Replacements in a nanobody directed at a bacterial recombinase

The target is a bacterial resolvase/invertase-type recombinase catalytic domain-containing protein.

Target sequence: MYQTEFCEVKYEPNYNVVFVKWKKFCCNEDYRAPLEYALNIIKEHENCAYVADTRSGFENIPEDTRWVADYFMPKAVEYGCKCIYFIIDEKNSLKEELEGQASDSSDIIAFKYIYNLDEVEAVDA

Starting nanobody (VHH), numbered sequentially along the chain: QLQLVESGGGLVQAGGSMRLSCAASRNWFFLYSGWHRQAPGKQRELVAKILLGRISYADSVKGRFTISRDNTKNTVYLQMNSLKVEDTAVYYCAAVELMSPILYWGQGTQVTVSS

Folding the sequences together gives this model.
């Protein structure tokens, strides 16, 4: 498990996901280093998905958003990540407003909005 | 805080064309950019979206509407052709920032298609 004042990162074997909980706003190395740790977990576990608890909700700085697009996302795909989940507050209408965001077979990676971790399909023991 | 501002709406005759614009208040790289609409008394529905460079449309607008994006202007467009009376609605642009799923909405622009 990786933990700082900004986040917690751990592997969840029941779901085969790396779980990231964002506690408060961070940027640059404080944001990117936890995601590098998450990439190592994705690399070590075949078909590992990424789940972020973003209910503490912060706007990323543009430089970090670009880093995610140019580095994190391509690496996650390279390492076999097929889906990224965001845990959002039930008051957040994002899931309902973006109906039809479920992945199809032509998408490189899927994005899904969930209210809790148990919405992720558990792997067979 | 990021703001989205729609423009280009108005009154148009059926069969006509109209282009909507959605400008972001600053430079952002979006996971999702989309157009939604809400007709009087109906639920808001997706019209067109760009997700990680993939474009898709609601069945009701395929072949008539085109979504596009100009990253140099931080602007997303909806070109609407062959407009029908049932396209009358308030059109909202929406965006989701990459890896920080904050949903941003514009205030909406009215499109009215007269027969």
């Amino acid at each position: 498990m990786y933990q700082t004042e900004f986040c917690e990162v751990k592997y969840e074997p029941n779901y085969n996901v790396v779980f990231v909980k964002w506690k408060k706003f961070c940027c640059n190395e404080d944001y990117r280093a936890p995601l590098e740790y998450a990439l190592n977990i994705i690399k070590e576990h075949e078909n590992c998905a990424y789940v972020a608890d973003t209910r503490s909700g912060f706007e990323n700085i543009p430089e970090d958003t670009r880093w995610v697009a140019d580095y994190f996302m391509p690496k996650a795909v390279e390492y076999g990540c097929k889906c990224i989940y965001f845990i959002i507050d039930e008051k957040n209408s994002l899931k309902e407003e973006l109906e039809g965001q479920a992945s199809d077979s032509s998408d490189i990676i899927a994005f899904k909005y969930i209210y809790n971790l148990d919405e992720v399909e558990a792997v067979d023991a | 805080q990021l703001q989205l501002v729609e423009s280009g709406g108005g009154l148009v005759q059926a069969g006509g064309s109209m282009r909507l614009s959605c400008a972001a208040s600053r430079n952002w790289f979006f996971l999702y950019s989309g157009w939604h609409r809400q007709a009087p008394g109906k639920q808001r529905e997706l019209v067109a979206k760009i997700l990680l460079g993939r474009i898709s449309y609601a069945d009701s607008v395929k072949g008539r509407f085109t979504i596009s994006r100009d990253n140099t202007k931080n602007t997303v467009y909806l070109q609407m052709n062959s407009l029908k009376v049932e396209d009358t609605a308030v059109y909202y642009c929406a965006a989701v920032e990459l890896m920080s799923p904050i949903l941003y909405w514009g205030q909406g622009t009215q499109v009215t298609v007269s027969s």

All structures and all effects on binding described here are computed, not measured.

1. L52N replaces a CDR2 leucine that rests against target Phe111. The replacement is predicted to improve binding greatly, and the mutant becomes the incumbent, the design to beat. Asn52 keeps the Phe111 contact and adds a hydrogen bond to the backbone of target Ile109, while some CDR3 contacts rearrange. The amide probably satisfies a backbone group that leucine cannot.

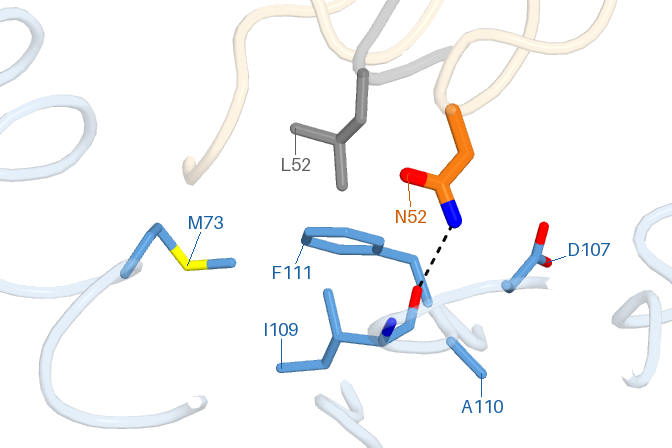
L52N beside target Ile109 and Phe111, with the old side chain in gray, the new one in orange and target residues in blue. These views use one predicted model apiece and draw its polar contacts as dashes; only those that persist from model to model count as bonds in the text.

2. S100G removes the side chain of a CDR3 serine that hydrogen-bonds to the backbone of target Phe58. The computed effect on affinity is strongly detrimental, and Ser100 stays. The mutant cannot be placed reliably on the target, so any explanation is tentative: losing the hydroxyl and loosening the loop may both contribute.

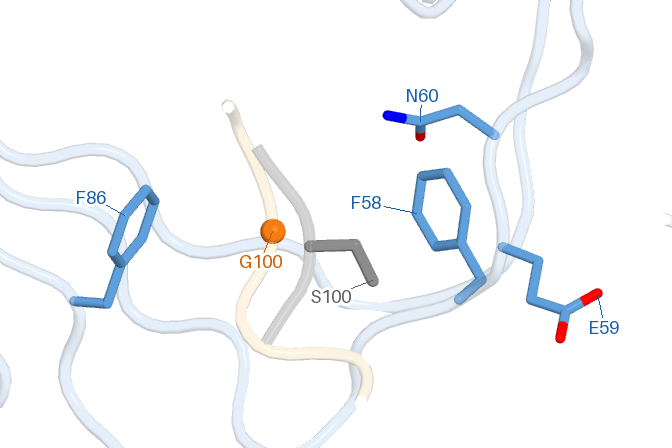
S100G with target Phe58, Glu59, Asn60 and Phe86.

3. Y32F deletes the hydroxyl from a CDR1 tyrosine lying against target Leu98. With Y32F in place, the nanobody is expected to bind less well, and the incumbent stands. Phe32 still touches target Leu98, although binder Arg54 loses contact with target Asp104. The hydroxyl seems to matter, but the local contacts do not show why.

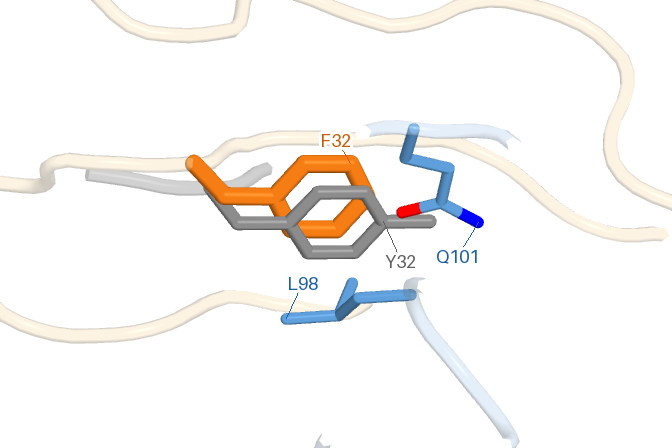
Y32F with target Leu98 and Gln101.

4. F29V shortens a CDR1 side chain that sits on Thr65, Arg66 and Ala69 of a target helix. For this mutant, the modelled strength of binding grows, and F29V is carried forward. Val29 touches the same residues. Elsewhere, binder Trp28 and Glu97 gain contacts with target Asn60 and binder Leu98 reaches target Met73, while binder Met99 leaves target Phe72. The smaller side chain may let the loops settle better around the helix.

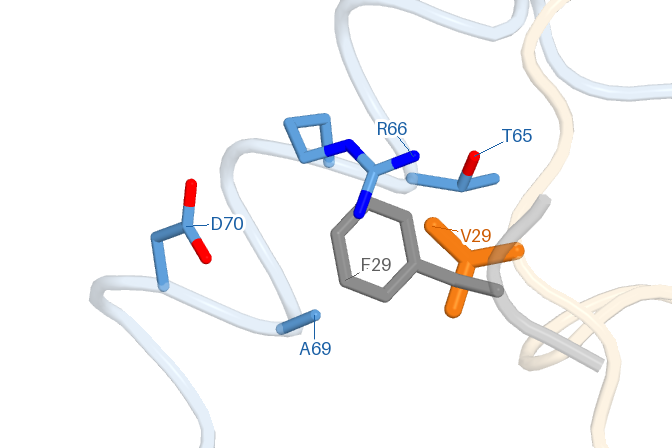
F29V with target Thr65, Arg66, Ala69 and Asp70.

5. N52D puts a carboxylate in place of the asparagine amide that bonds to the backbone of target Ile109, beside Phe111. The prediction is that N52D weakens binding, so Asn52 is retained. Asp52 still meets Phe111 but loses the hydrogen bond and lies near target Asp107. Repulsion between like charges and the loss of a hydrogen-bond donor are the likely causes.

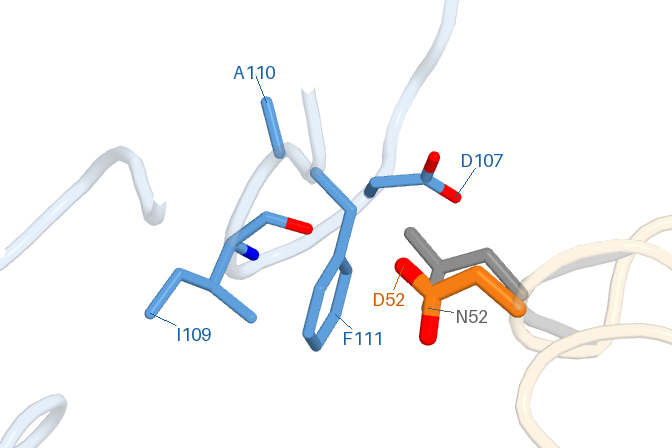
N52D with target Asp107, Ile109 and Phe111.

6. L98F enlarges a CDR3 leucine nestled among target Ala69, Met73 and Phe111. The replacement is predicted to impair binding severely and is dropped. Of those partners, Phe98 keeps only Ala69, and binder Val29 separates from target Arg66. The rigid ring probably fits this hydrophobic site poorly, and gains elsewhere, including a hydrogen bond from binder Arg54 to target Ser106, do not appear to compensate.

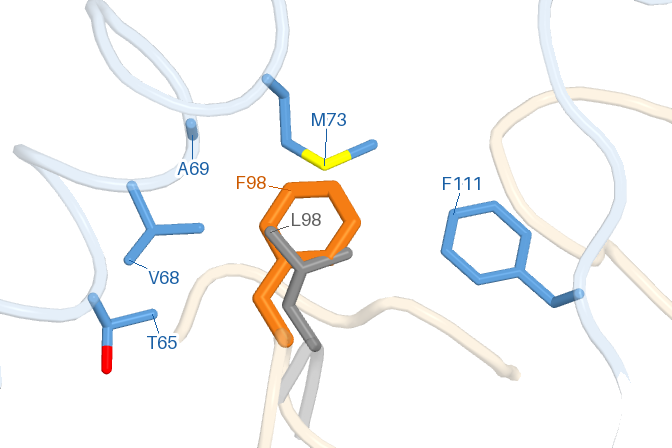
L98F with target Val68, Ala69, Met73 and Phe111.

7. L51F enlarges a CDR2 leucine that only grazes target Gly100 and Gln101. The expected effect on affinity is beneficial, and the mutant takes over as incumbent. Phe51 lies against target Leu98, Gln101 and Tyr113. Binder Lys49 gains hydrogen bonds to the target backbone at Leu98 and Gly100, and binder Leu46 meets target Glu99. The ring plausibly fills space that leucine leaves empty.

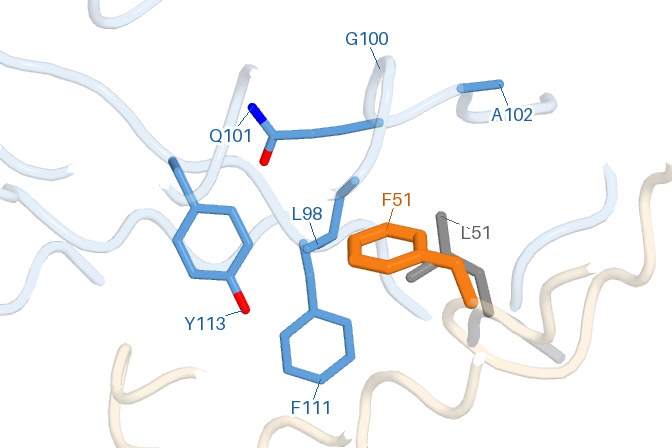
L51F with target Leu98, Gly100, Gln101 and Tyr113.

8. E97Q neutralizes a CDR3 glutamate that hydrogen-bonds to target Asn60 and Thr65. With E97Q in place, the nanobody is predicted to bind better, and the replacement joins the incumbent. Gln97 rests on Asn60 and bonds to its backbone. Further hydrogen bonds link binder Trp28 to that same backbone and the backbone of binder Val29 to target Thr65. A neutral amide, able to donate as well as accept, probably suits this loop, which also carries the acidic target Glu59.

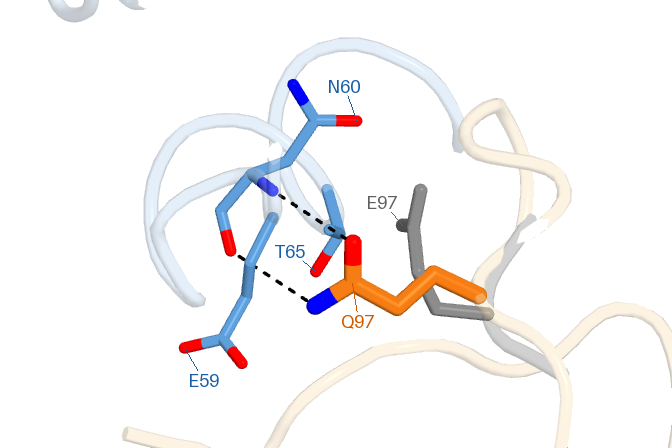
E97Q with target Glu59, Asn60 and Thr65.

9. W28A truncates the CDR1 tryptophan that covers target Pro62 and bonds to the Asn60 backbone. For this mutant, the computed strength of binding shrinks, and Trp28 is kept. Ala28 has no stable contact with the target, and binder Val29, Arg54 and Gln97 lose hydrogen bonds, although Arg54 gains a salt bridge to target Asp104. The indole seems both to grip the target and to steady its neighbours.

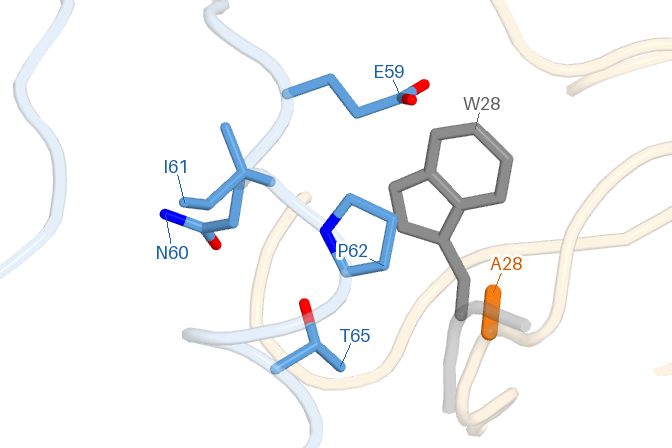
W28A with target Glu59, Asn60, Ile61 and Pro62.

10. Q97Y installs a phenol where glutamine contacts target Asn60 and its backbone. The expectation is that Q97Y weakens binding, leaving the incumbent unchanged. Tyr97 bonds to both the side chain and backbone of Asn60 and also touches target Glu59 and Thr65, but binder Trp28, Val29 and Arg54 lose hydrogen bonds. The bulky ring may win its own contacts at the expense of others.

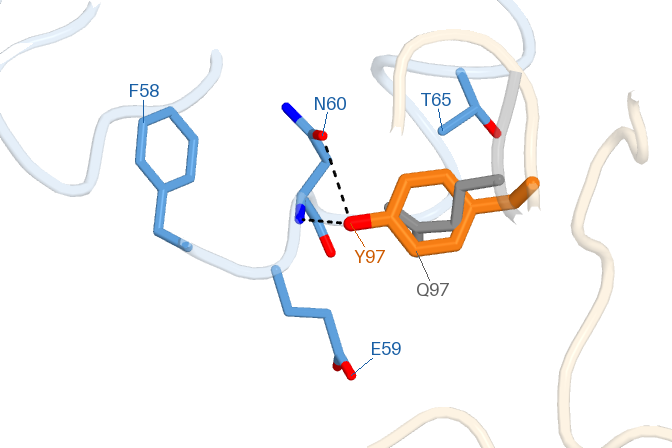
Q97Y with target Phe58, Glu59, Asn60 and Thr65.

11. Q97K exchanges the same glutamine, the partner of target Asn60, for a positively charged residue. The replacement is predicted to impair binding greatly, and Gln97 remains. Lys97 forms a salt bridge with target Glu59, but the Asn60 backbone bonds made by binder positions 97 and 28 disappear, as does the bond from binder Leu2 to Glu59. Charge pairing appears a poor substitute for this network.

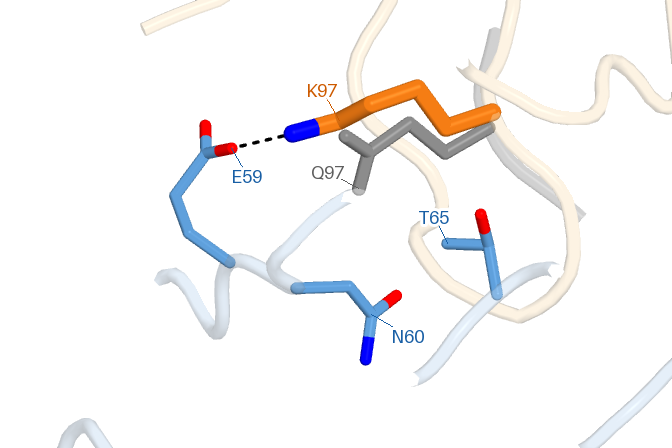
Q97K with target Glu59, Asn60 and Thr65.

12. L31P introduces proline at a CDR1 leucine that leans on target Phe111. The modelled effect on affinity is strongly detrimental, and the mutant is set aside. Pro31 still touches Phe111, but binder Val29 loses its bond to target Thr65 and its contact with Arg66, and the salt bridge from binder Arg44 to target Glu97 breaks. Proline restricts the backbone and lacks an amide hydrogen, so it probably distorts the loop.

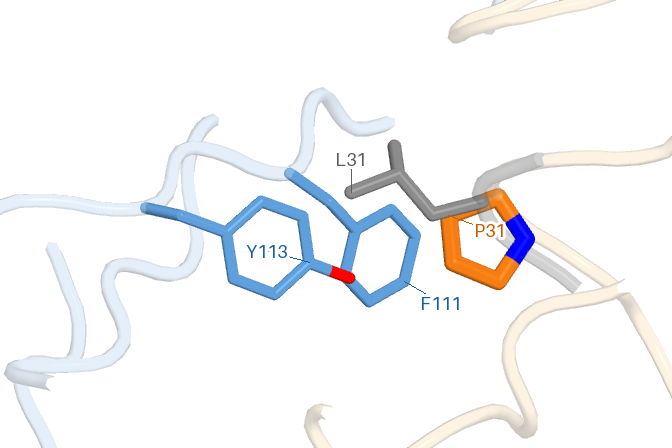
L31P with target Phe111 and Tyr113, the previous binder superimposed on the new pose.

13. M99W enlarges a CDR3 methionine lodged among target Tyr50, Val68, Phe72 and Phe86. With M99W in place, the nanobody is expected to bind less well, and Met99 stays. Trp99 keeps these partners, adds target Met73, Ile84 and Phe111, and bonds through its backbone to target Asn60. However, binder Trp28, Val29 and Gln97 lose hydrogen bonds, suggesting that making room for the indole displaces nearby residues.

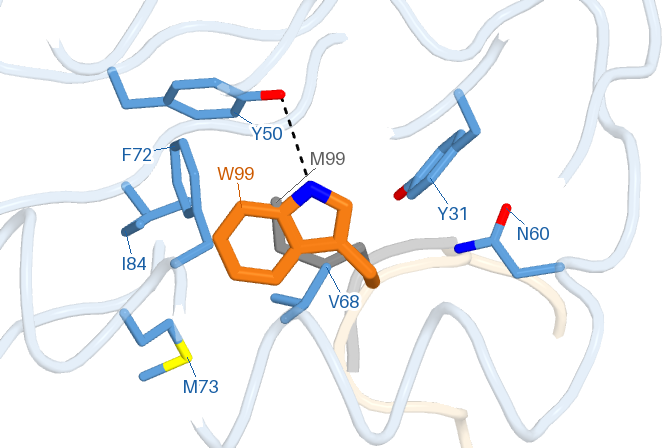
M99W with target Tyr50, Val68, Phe72, Met73 and Ile84.

14. Y32L substitutes a branched aliphatic side chain for the CDR1 tyrosine on target Leu98. For this mutant, the predicted strength of binding shrinks sharply, and the incumbent holds. The nanobody shifts on the target: Leu32 meets target Phe111 instead, and binder Trp28 lets go of target Asn60 and Pro62. Given the milder loss with Y32F, the ring probably helps set the binding orientation, with the hydroxyl contributing further.

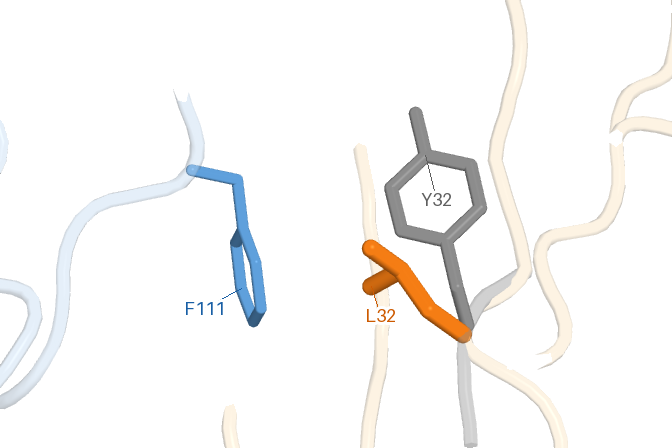
Y32L with target Phe111, the previous binder superimposed on the new pose.

15. N27G removes a CDR1 side chain that merely brushes target Pro62, Thr65 and Arg66. The prediction is that N27G leaves binding essentially unchanged, and the incumbent keeps Asn27. Gly27 forms a backbone hydrogen bond to Arg66. The asparagine side chain probably contributes little, and added flexibility may offset any benefit of the new bond.

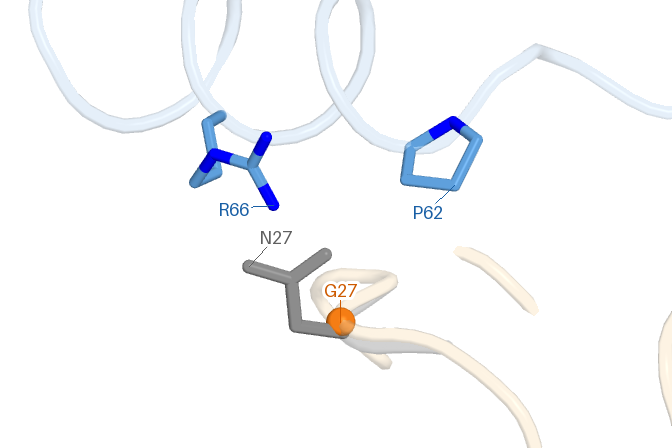
N27G with target Pro62 and Arg66.

16. N52Y places an aromatic ring at the CDR2 asparagine that touches target Phe111 and bonds to the Ile109 backbone. The replacement is predicted to impair binding and is not retained. Tyr52 lies against target Met73, Ile109 and Phe111 but lacks the backbone bond. Leucine and aspartate lack it too, which suggests that this bond underlies the preference for asparagine.

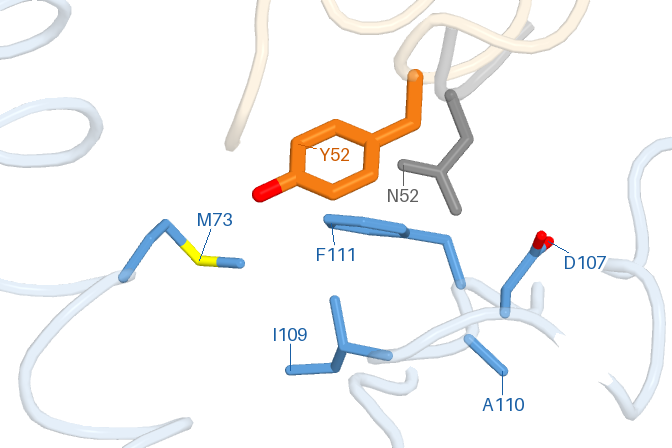
N52Y with target Met73, Ile109 and Phe111.

The best design is F29V/L51F/L52N/E97Q. It is predicted to bind far better than the starting nanobody, and its interface is modelled with confidence.

Final sequence: QLQLVESGGGLVQAGGSMRLSCAASRNWVFLYSGWHRQAPGKQRELVAKIFNGRISYADSVKGRFTISRDNTKNTVYLQMNSLKVEDTAVYYCAAVQLMSPILYWGQGTQVTVSS

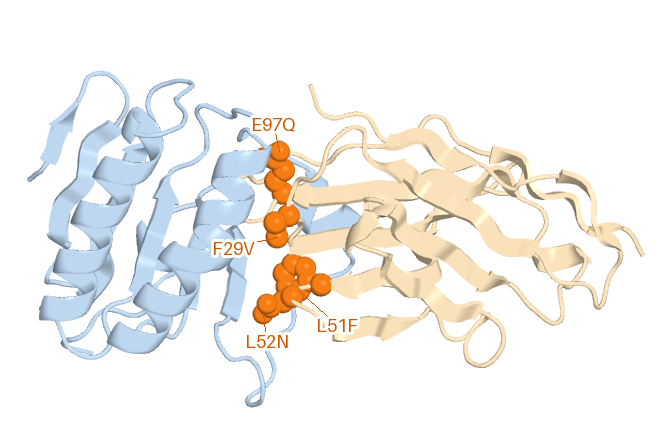
The final complex, with the target in pale blue, the binder in pale orange and the side chains of F29V/L51F/L52N/E97Q as orange spheres.

The predictions favor a binder that combines closely fitted hydrophobic side chains with hydrogen bonds to the target's backbone. In CDR3, binder Leu98 and Met99 occupy the surface formed by target Val68, Ala69, Phe72, Met73 and their neighbours, and both fare better than the larger aromatics tried. Valine is likewise preferred to phenylalanine at binder position 29. Rings are favored elsewhere: binder Trp28 on target Pro62, binder Tyr32 on target Leu98, and binder Phe51 against target Leu98, Gln101 and Tyr113. Neutral polar side chains suit the backbone sites, with binder Asn52, Gln97 and Ser100 bonding to target Ile109, Asn60 and Phe58, respectively.

The predictions disfavor the charged residues tried at binder positions 52 and 97, tyrosine at either, proline at 31, glycine at 100, and trimming of Trp28 or Tyr32, whereas position 27 tolerates glycine. Extra local contacts are not expected to improve binding when they cost the hydrogen bonds around target Asn60 and Thr65.